User: The target is a NifU-like domain protein from Desulfuromonadia: MAEIYSAKVWDHVRNPRNVGSLEDANVVVQAGDPTCGDAVLYFLRIEEDIVRDIKFLIKGCGAAIATSSVATELVMGKGLDEVMGLSDQIIAQALDGLPEEKMHCSNMAASALHAAVEQYRATVAGETKPL
The starting binder is a nanobody: EVQLVESGGGVVQPGGSLRLSCAASGFTFDMSVMYWYRQAAGIERELIAYILWDGYTRYVDSVKGRFTISRDNSENTMYLQMNSLRAEDTGLYYCARNPPDKAVVLGPGVKPDHWGQGTLVTVSS

Folding the sequences together gives this model.
Amino acid sequence: MAEIYSAKVWDHVRNPRNVGSLEDANVVVQAGDPTCGDAVLYFLRIEEDIVRDIKFLIKGCGAAIATSSVATELVMGKGLDEVMGLSDQIIAQALDGLPEEKMHCSNMAASALHAAVEQYRATVAGETKPL
Amino acid sequence: EVQLVESGGGVVQPGGSLRLSCAASGFTFDMSVMYWYRQAAGIERELIAYILWDGYTRYVDSVKGRFTISRDNSENTMYLQMNSLRAEDTGLYYCARNPPDKAVVLGPGVKPDHWGQGTLVTVSS
């Protein structure tokens, strides 16, 4: 039986924030989760260690949509250390909770954003080149 | 089982065109980021282009304006249209899949988890 989602989850499912791609993204990350069959793309513009803009595209369940949507709001305008502090629990709490079996969706979002920060830092240090 | 099968390689004259195909099976193709790589003799494989499931694309500078990557999600197939071919485009062309169970930044540093066997393109001058 499907769990009852919070009002915040349903709001993000019906009105997802920051949907789309960014032409001026300097980091693009993909994450998937084989346990729920979801895939997300995040497009970020990071300047001077601040997330200046973020968009996402997703194929997935309602929990995956909501976690990805709220994650963009949580990181917009934040410094990179704050983004590295983002956790699956913080994302779930911003949605007034998630069913336990859907926590992997919030982990997918957090992991993707952590990877984006790590790539940006590696690029700034001259260790990698963006495409 | 994940399978990627390239086809469409051959011998062409400089300035010519070829269209490569990558037939995919054993995974959810329409949720996967897909890559084209090439390998000239004695050189490591190099990323040349990638495509997201919604059609967003990126290319390395050496192929921009000459090559076009596309996909048909209903046929589980990715394509590479190669125009204005040059001798330096000679090599084995591989399609590859981005790992779907990892948070992976897209671009040259990515490590695909599955590869095709490659299709040979020879541009004779």
Where do they meet?

Advisor: The site spans target strands carrying Val28 to Ala31, Ala39 to Phe43 and Leu57 to Lys59, helical residues from Ser111 to Gln119, and loops around Ser21 and Leu131. Numbering runs sequentially along each chain, without an antibody scheme. All structures and effects here are computed predictions, plausible but untested by experiment.

User: Ala103 in the binder's CDR3 rests on target Ala112. Is A103I a gain-of-affinity mutation?

Advisor: Yes, predicted affinity improves greatly. Isoleucine reaches target Ala31 and Ser111 as well as Ala112, probably filling space between strand and helix. Binder Arg58 and Lys102 also gain hydrogen bonds to the backbone of target Leu131 and Gly32, respectively. This mutant becomes the current lead.

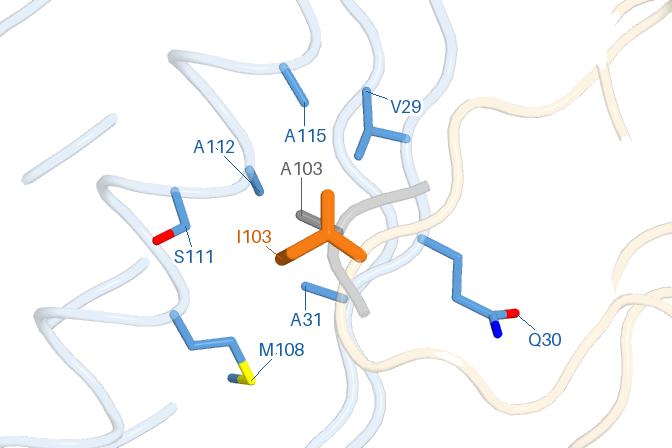
A103I, with the old side chain gray, the new one orange, and target residues including Ala31, Ser111 and Ala112 blue. Dashes in these pictures mark polar contacts in a single prediction; the text goes by what most predictions agree on, which may be fewer bonds.

User: Binder Tyr56 in CDR2 touches target Ser21 and Phe43 and hydrogen-bonds to Leu22's backbone, while CDR3's Leu106 pairs backbones with target Val28. With Y56W and L106K, is the complex more or less stable?

Advisor: Much less stable, the prediction says. No reliable pose emerges. A charge beside nonpolar target Val28 may be costly, but this mutant cannot separate the two mutations.

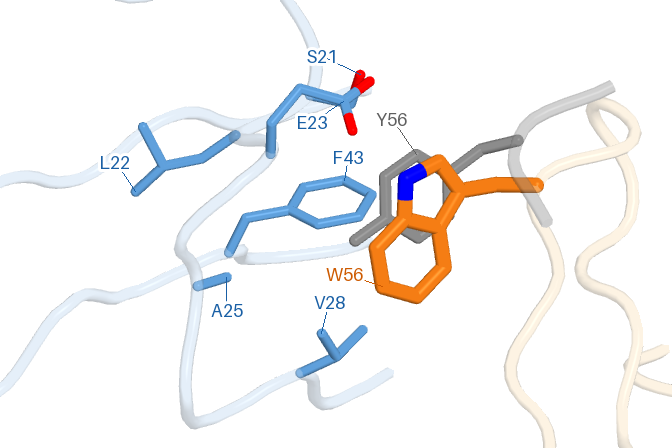
Y56W beside target Ser21, Leu22 and Phe43.

User: CDR2's Trp53 lies against target Ala39, Leu41 and Lys59. Would W53K tighten or loosen the grip?

Advisor: It is predicted to loosen it sharply, leaving the binder's placement uncertain. Lysine gives up a broad ring and presumably brings positive charge close to target Lys59.

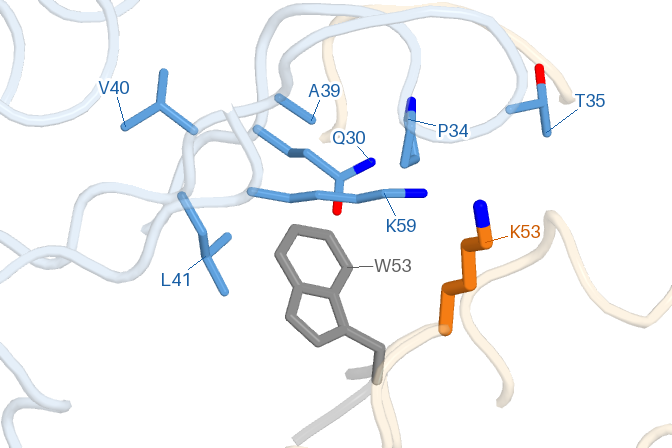
W53K near target Ala39, Leu41 and Lys59.

User: Gly107 in CDR3 only grazes target Leu131. In short, what is the expected effect of G107L?

Advisor: It is expected to diminish binding greatly. There is no dependable structure to inspect, but the loop may need glycine's small size or flexibility.

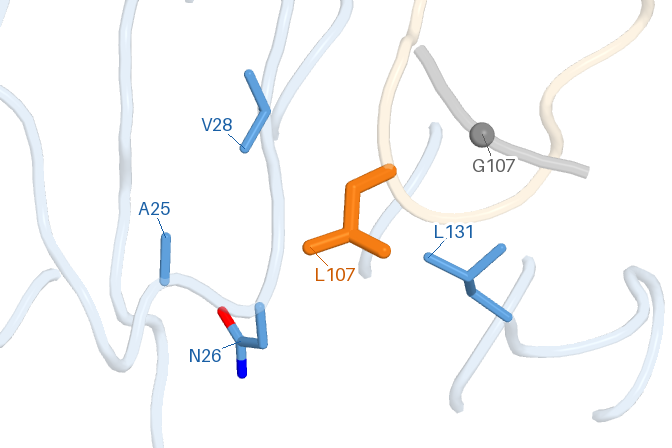
G107L near target Ala25, Val28 and Leu131.

User: CDR3's Val105 sits against target Ala115 and Gln119. How does V105A affect the thermodynamic favourability of binding?

Advisor: Computed favourability goes down. Alanine keeps target Gln119 but loses Ala115, and binder Lys102 loses its backbone bond to target Gly32. Valine's extra bulk probably helps seat the loop on the helix.

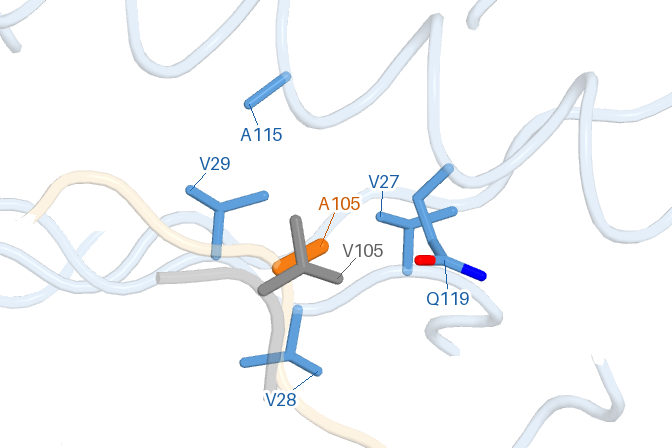
V105A facing target Ala115 and Gln119.

User: CDR2's Tyr59 brushes target Leu131, and binder Ile103 contacts target Ala31, Ser111 and Ala112. What do Y59L and I103N do to the strength of the complex?

Advisor: They weaken it greatly in the model. Binder Leu59 has no lasting contact, and Asn103 loses target Ala31. Binder Asn103 and Asn98 gain hydrogen bonds to target Gln30, but the bond to target Gly32 goes. Polar asparagine may suit this spot poorly, though either mutation could be responsible.

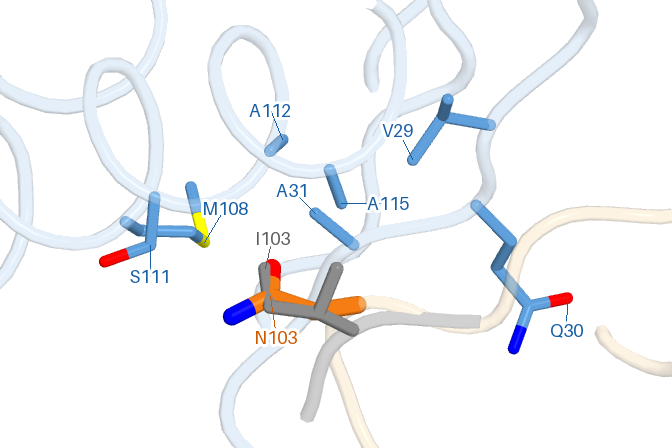
I103N among target Gln30, Ala31, Ser111 and Ala112.

User: CDR1's Val33 lightly touches target Gln30, and binder Ile103 sits between target Ala31 and Ala112. Is V33T with I103W a gain-of-affinity pair?

Advisor: No, predicted affinity falls steeply, and no clear binding arrangement appears. Tryptophan may be too large for the space, although the threonine's share is unknown.

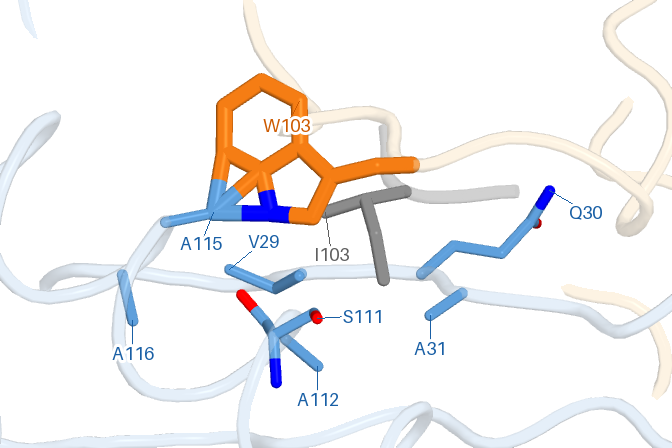
I103W beside target Ala31, Ser111 and Ala112.

User: CDR2's Leu52 rests on target Leu41 and Phe43, and CDR3's Val104 pairs backbones with target Gln30. Would L52F and V104T make the complex more or less stable?

Advisor: Far less stable, by prediction. Binder Thr104 keeps the backbone bond, while Phe52 retains target Leu41 but loses Phe43. The rigid ring may fit less well than leucine, though the added polarity at 104 could also matter.

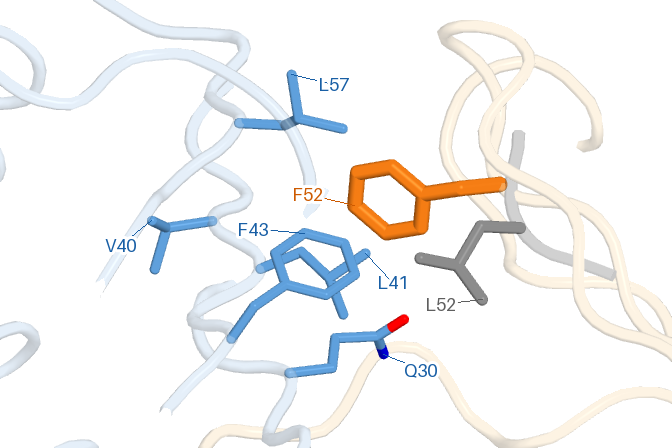
L52F against target Leu41 and Phe43.

User: CDR2's Arg58 lies on target Leu131 and hydrogen-bonds to its backbone and that of Ala25. CDR3's Asn98 skims target Gln30. Do R58Y and N98S tighten or loosen the grip?

Advisor: They loosen the modelled grip considerably. Serine still skims target Gln30, but tyrosine makes neither hydrogen bond and hardly reaches Leu131. Binder Leu47 and Tyr50 also lose target Leu131, and binder Met31 loses target Lys59. Arginine's missing bonds are a plausible cause, though not isolated here.

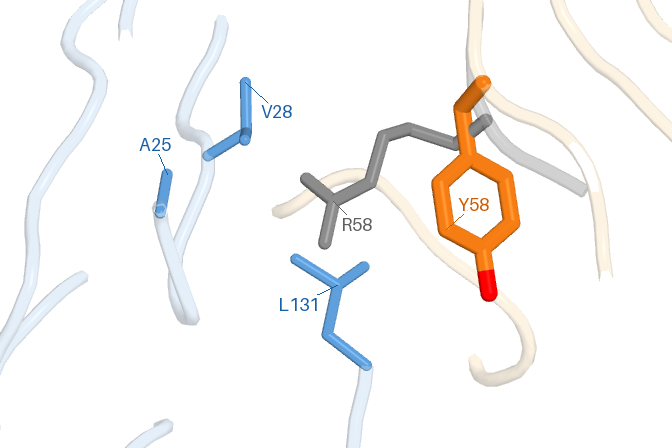
R58Y near target Ala25, Val28 and Leu131.

User: Binder Leu52 and Trp53 together cover target Ala39, Leu41, Phe43 and Lys59. Briefly, what should L52Y with W53D do to binding?

Advisor: The pair is expected to diminish it severely, and yields no trustworthy pose. A larger ring at 52 and a small, charged residue at 53 could both suit this mostly nonpolar surface poorly.

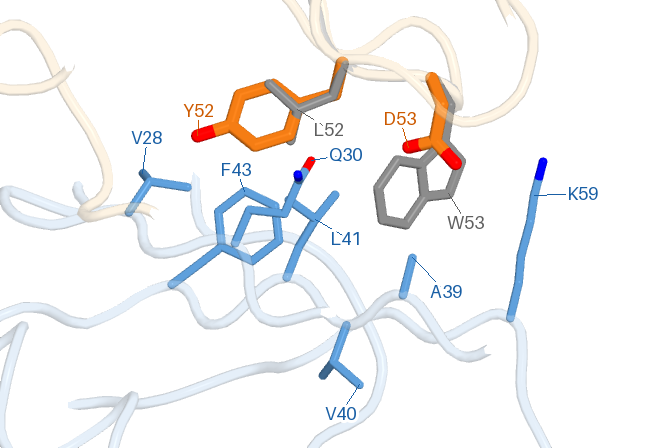
L52Y and W53D laid onto the current lead's pose, near target Ala39, Leu41, Phe43 and Lys59.

User: Binder Arg58 bonds to target Ala25 and Leu131. How does R58F alone affect the favourability of binding?

Advisor: It drops a long way in the prediction. Phenylalanine finds no steady partner, and binder Leu47 and Tyr50 again lose target Leu131, although binder Val105 picks up target Val29. This suggests that the target's backbone oxygens favor a long hydrogen-bond donor here.

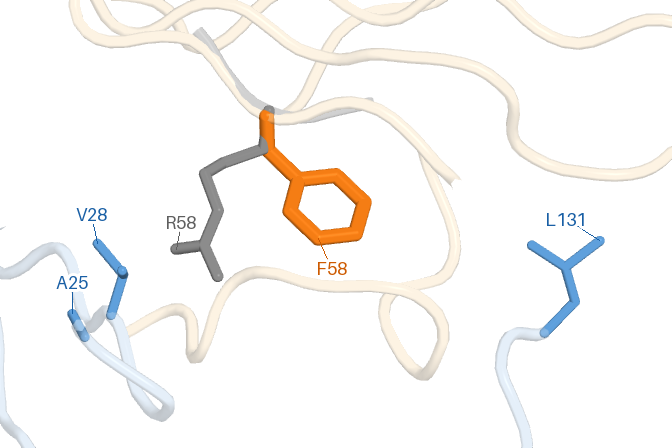
R58F near target Ala25, Val28 and Leu131.

User: What does W53F do to the strength of the complex, given binder Trp53's contacts with target Ala39, Leu41 and Lys59?

Advisor: It is predicted to weaken it greatly. Phenylalanine touches the same residues, while binder Arg58 loses its bond to target Leu131. The contacts hardly explain so large a drop, but tryptophan's broader surface may matter.

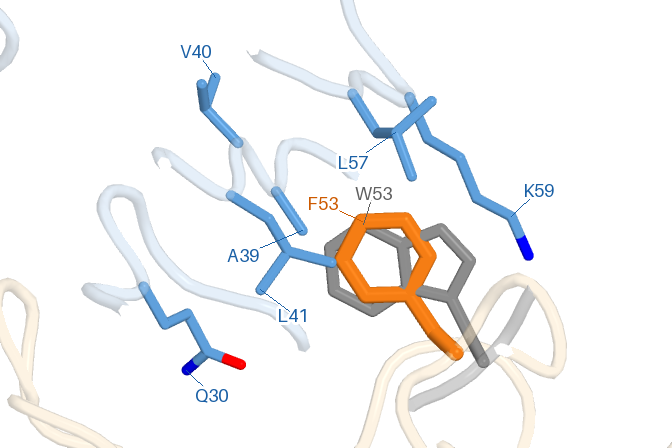
W53F over target Ala39, Leu41 and Lys59.

User: Binder Leu52 contacts target Leu41 and Phe43. Is L52F by itself a gain-of-affinity mutation?

Advisor: No, it sharply reduces predicted affinity. The ring keeps both partners and adds target Val28, but binder Tyr56 loses its bond to target Leu22. The extra bulk may displace its neighbours, and it does harm even without V104T.

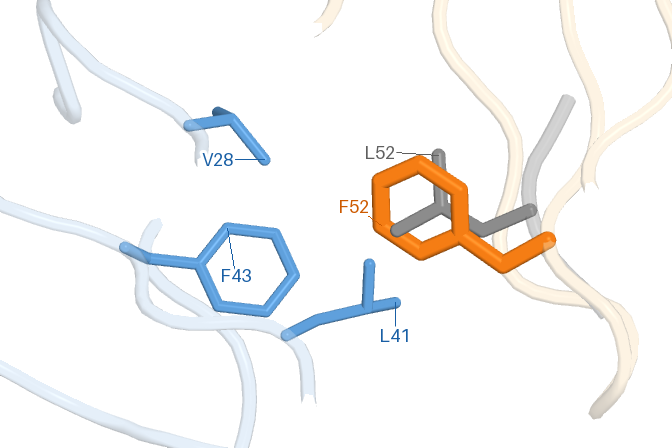
L52F among target Val28, Leu41 and Phe43.

User: CDR2's Asp54 touches target Leu57, and binder Leu106 lies along target Val28. With D54T and L106Q, is the complex more or less stable?

Advisor: Much less stable in the model, with no settled pose. Glutamine may be too polar beside target Val28, but the change at 54 could contribute too.

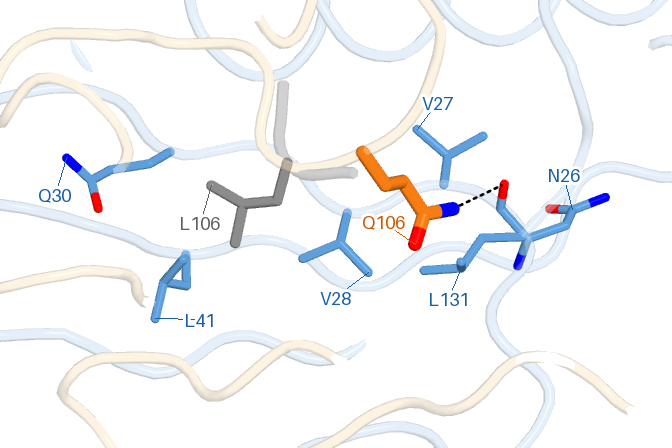
L106Q near target Val28, Gln30 and Leu41.

User: Binder Tyr56 bonds to the target backbone at Leu22, and binder Arg58 does so at Ala25 and Leu131. Would Y56W with R58D tighten or loosen the grip?

Advisor: The predicted grip is far looser, and the binder cannot be placed with confidence. Aspartate cannot donate arginine's hydrogen bonds and may repel target Glu23, though its effect is not isolated.

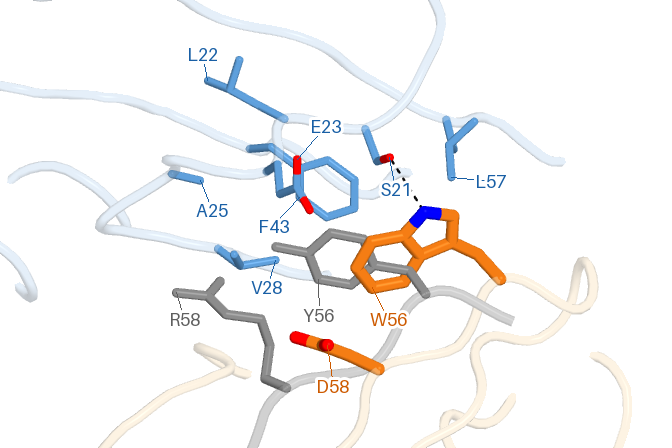
Y56W and R58D near target Leu22, Glu23, Ala25 and Phe43.

User: Binder Tyr56 meets target Ser21, Leu22 and Phe43, and binder Leu106 meets target Val28. What is the expected effect of Y56W with L106I?

Advisor: It is expected to enhance binding. Both residues keep their contacts and hydrogen bonds, with tryptophan adding target Val28 and isoleucine adding target Gln30. Binder Arg58 loses its bond to target Leu131, and binder Val105 loses target Ala115. Fuller packing probably outweighs those losses, though neither mutation can be credited alone. The earlier Y56W mutants may therefore suffer from their accompanying mutations. This mutant, which retains A103I, becomes the current lead.

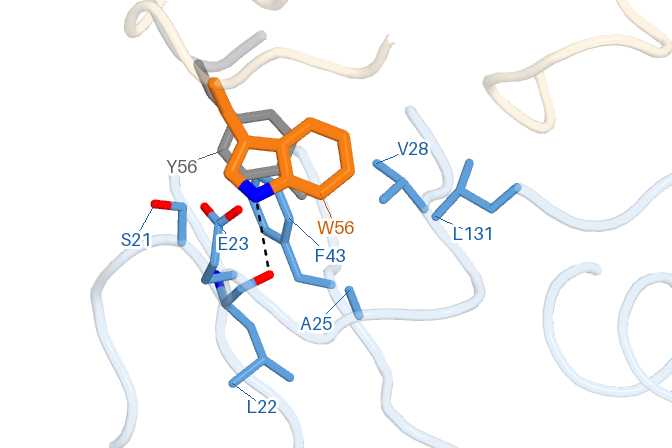
Y56W among target Ser21, Leu22, Val28 and Phe43.

User: Binder Trp56 now bonds to the backbone of target Leu22, and binder Ile106 to that of target Val28. How do W56F and I106P affect the favourability of binding?

Advisor: Computed favourability falls sharply. Both bonds vanish, as do the ring's contact with target Ser21 and binder Met31's with target Lys59. New contacts elsewhere, with target Gln30 and Leu41, do not compensate. Phenylalanine lacks a side-chain donor and proline a backbone NH, so both may contribute.

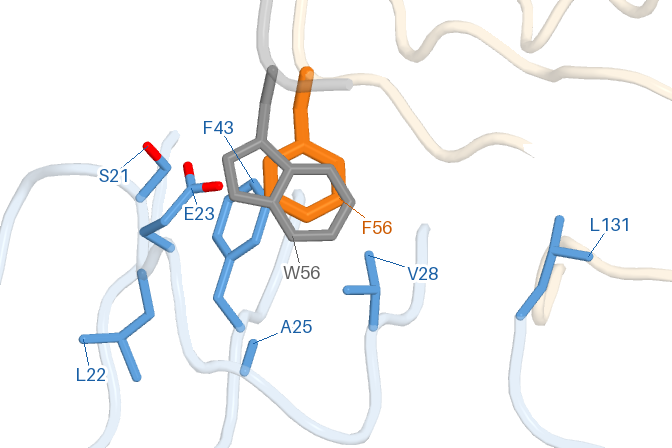
W56F beside target Ser21, Leu22, Val28 and Phe43.

User: Which design comes out best overall?

Advisor: The one carrying A103I, Y56W and L106I, which has a confidently modelled interface and is predicted to bind far better than the start: EVQLVESGGGVVQPGGSLRLSCAASGFTFDMSVMYWYRQAAGIERELIAYILWDGWTRYVDSVKGRFTISRDNSENTMYLQMNSLRAEDTGLYYCARNPPDKIVVIGPGVKPDHWGQGTLVTVSS

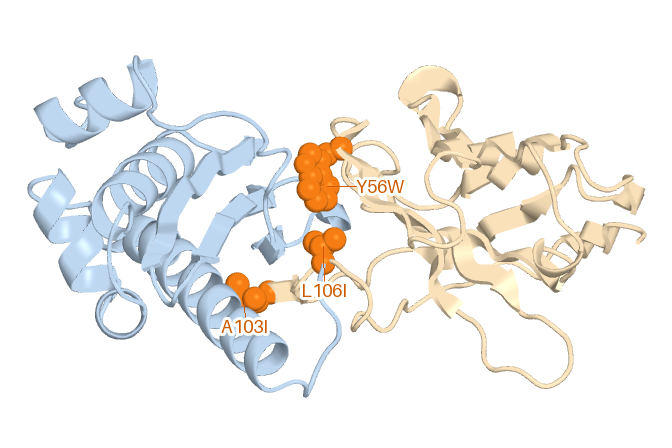
The final complex, with the target pale blue, the binder pale orange, and the A103I, Y56W and L106I side chains as orange spheres.

User: What does this target want from a binder?

Advisor: The predictions favor a CDR3 whose residues 102, 104 and 106 pair backbones with target Gly32, Gln30 and Val28. Its side chains do best when branched and nonpolar, with isoleucine at 103, valine at 105 and, in combination with Trp56, isoleucine at 106. Glycine is favored at 107.

In CDR2, they favor Leu52 and Trp53 over the target strands around Leu41, an aromatic hydrogen-bond donor at 56, and arginine at 58, which in the final design bonds to the target backbone and forms a salt bridge with target Glu23.

They argue against an aromatic ring at binder position 52 or 58, a smaller or charged residue at 53, a trimmed side chain at 105 and bulk at 107. On the less direct evidence of paired mutations, they also disfavor polar or very large residues at 103, and polar residues or proline at 106.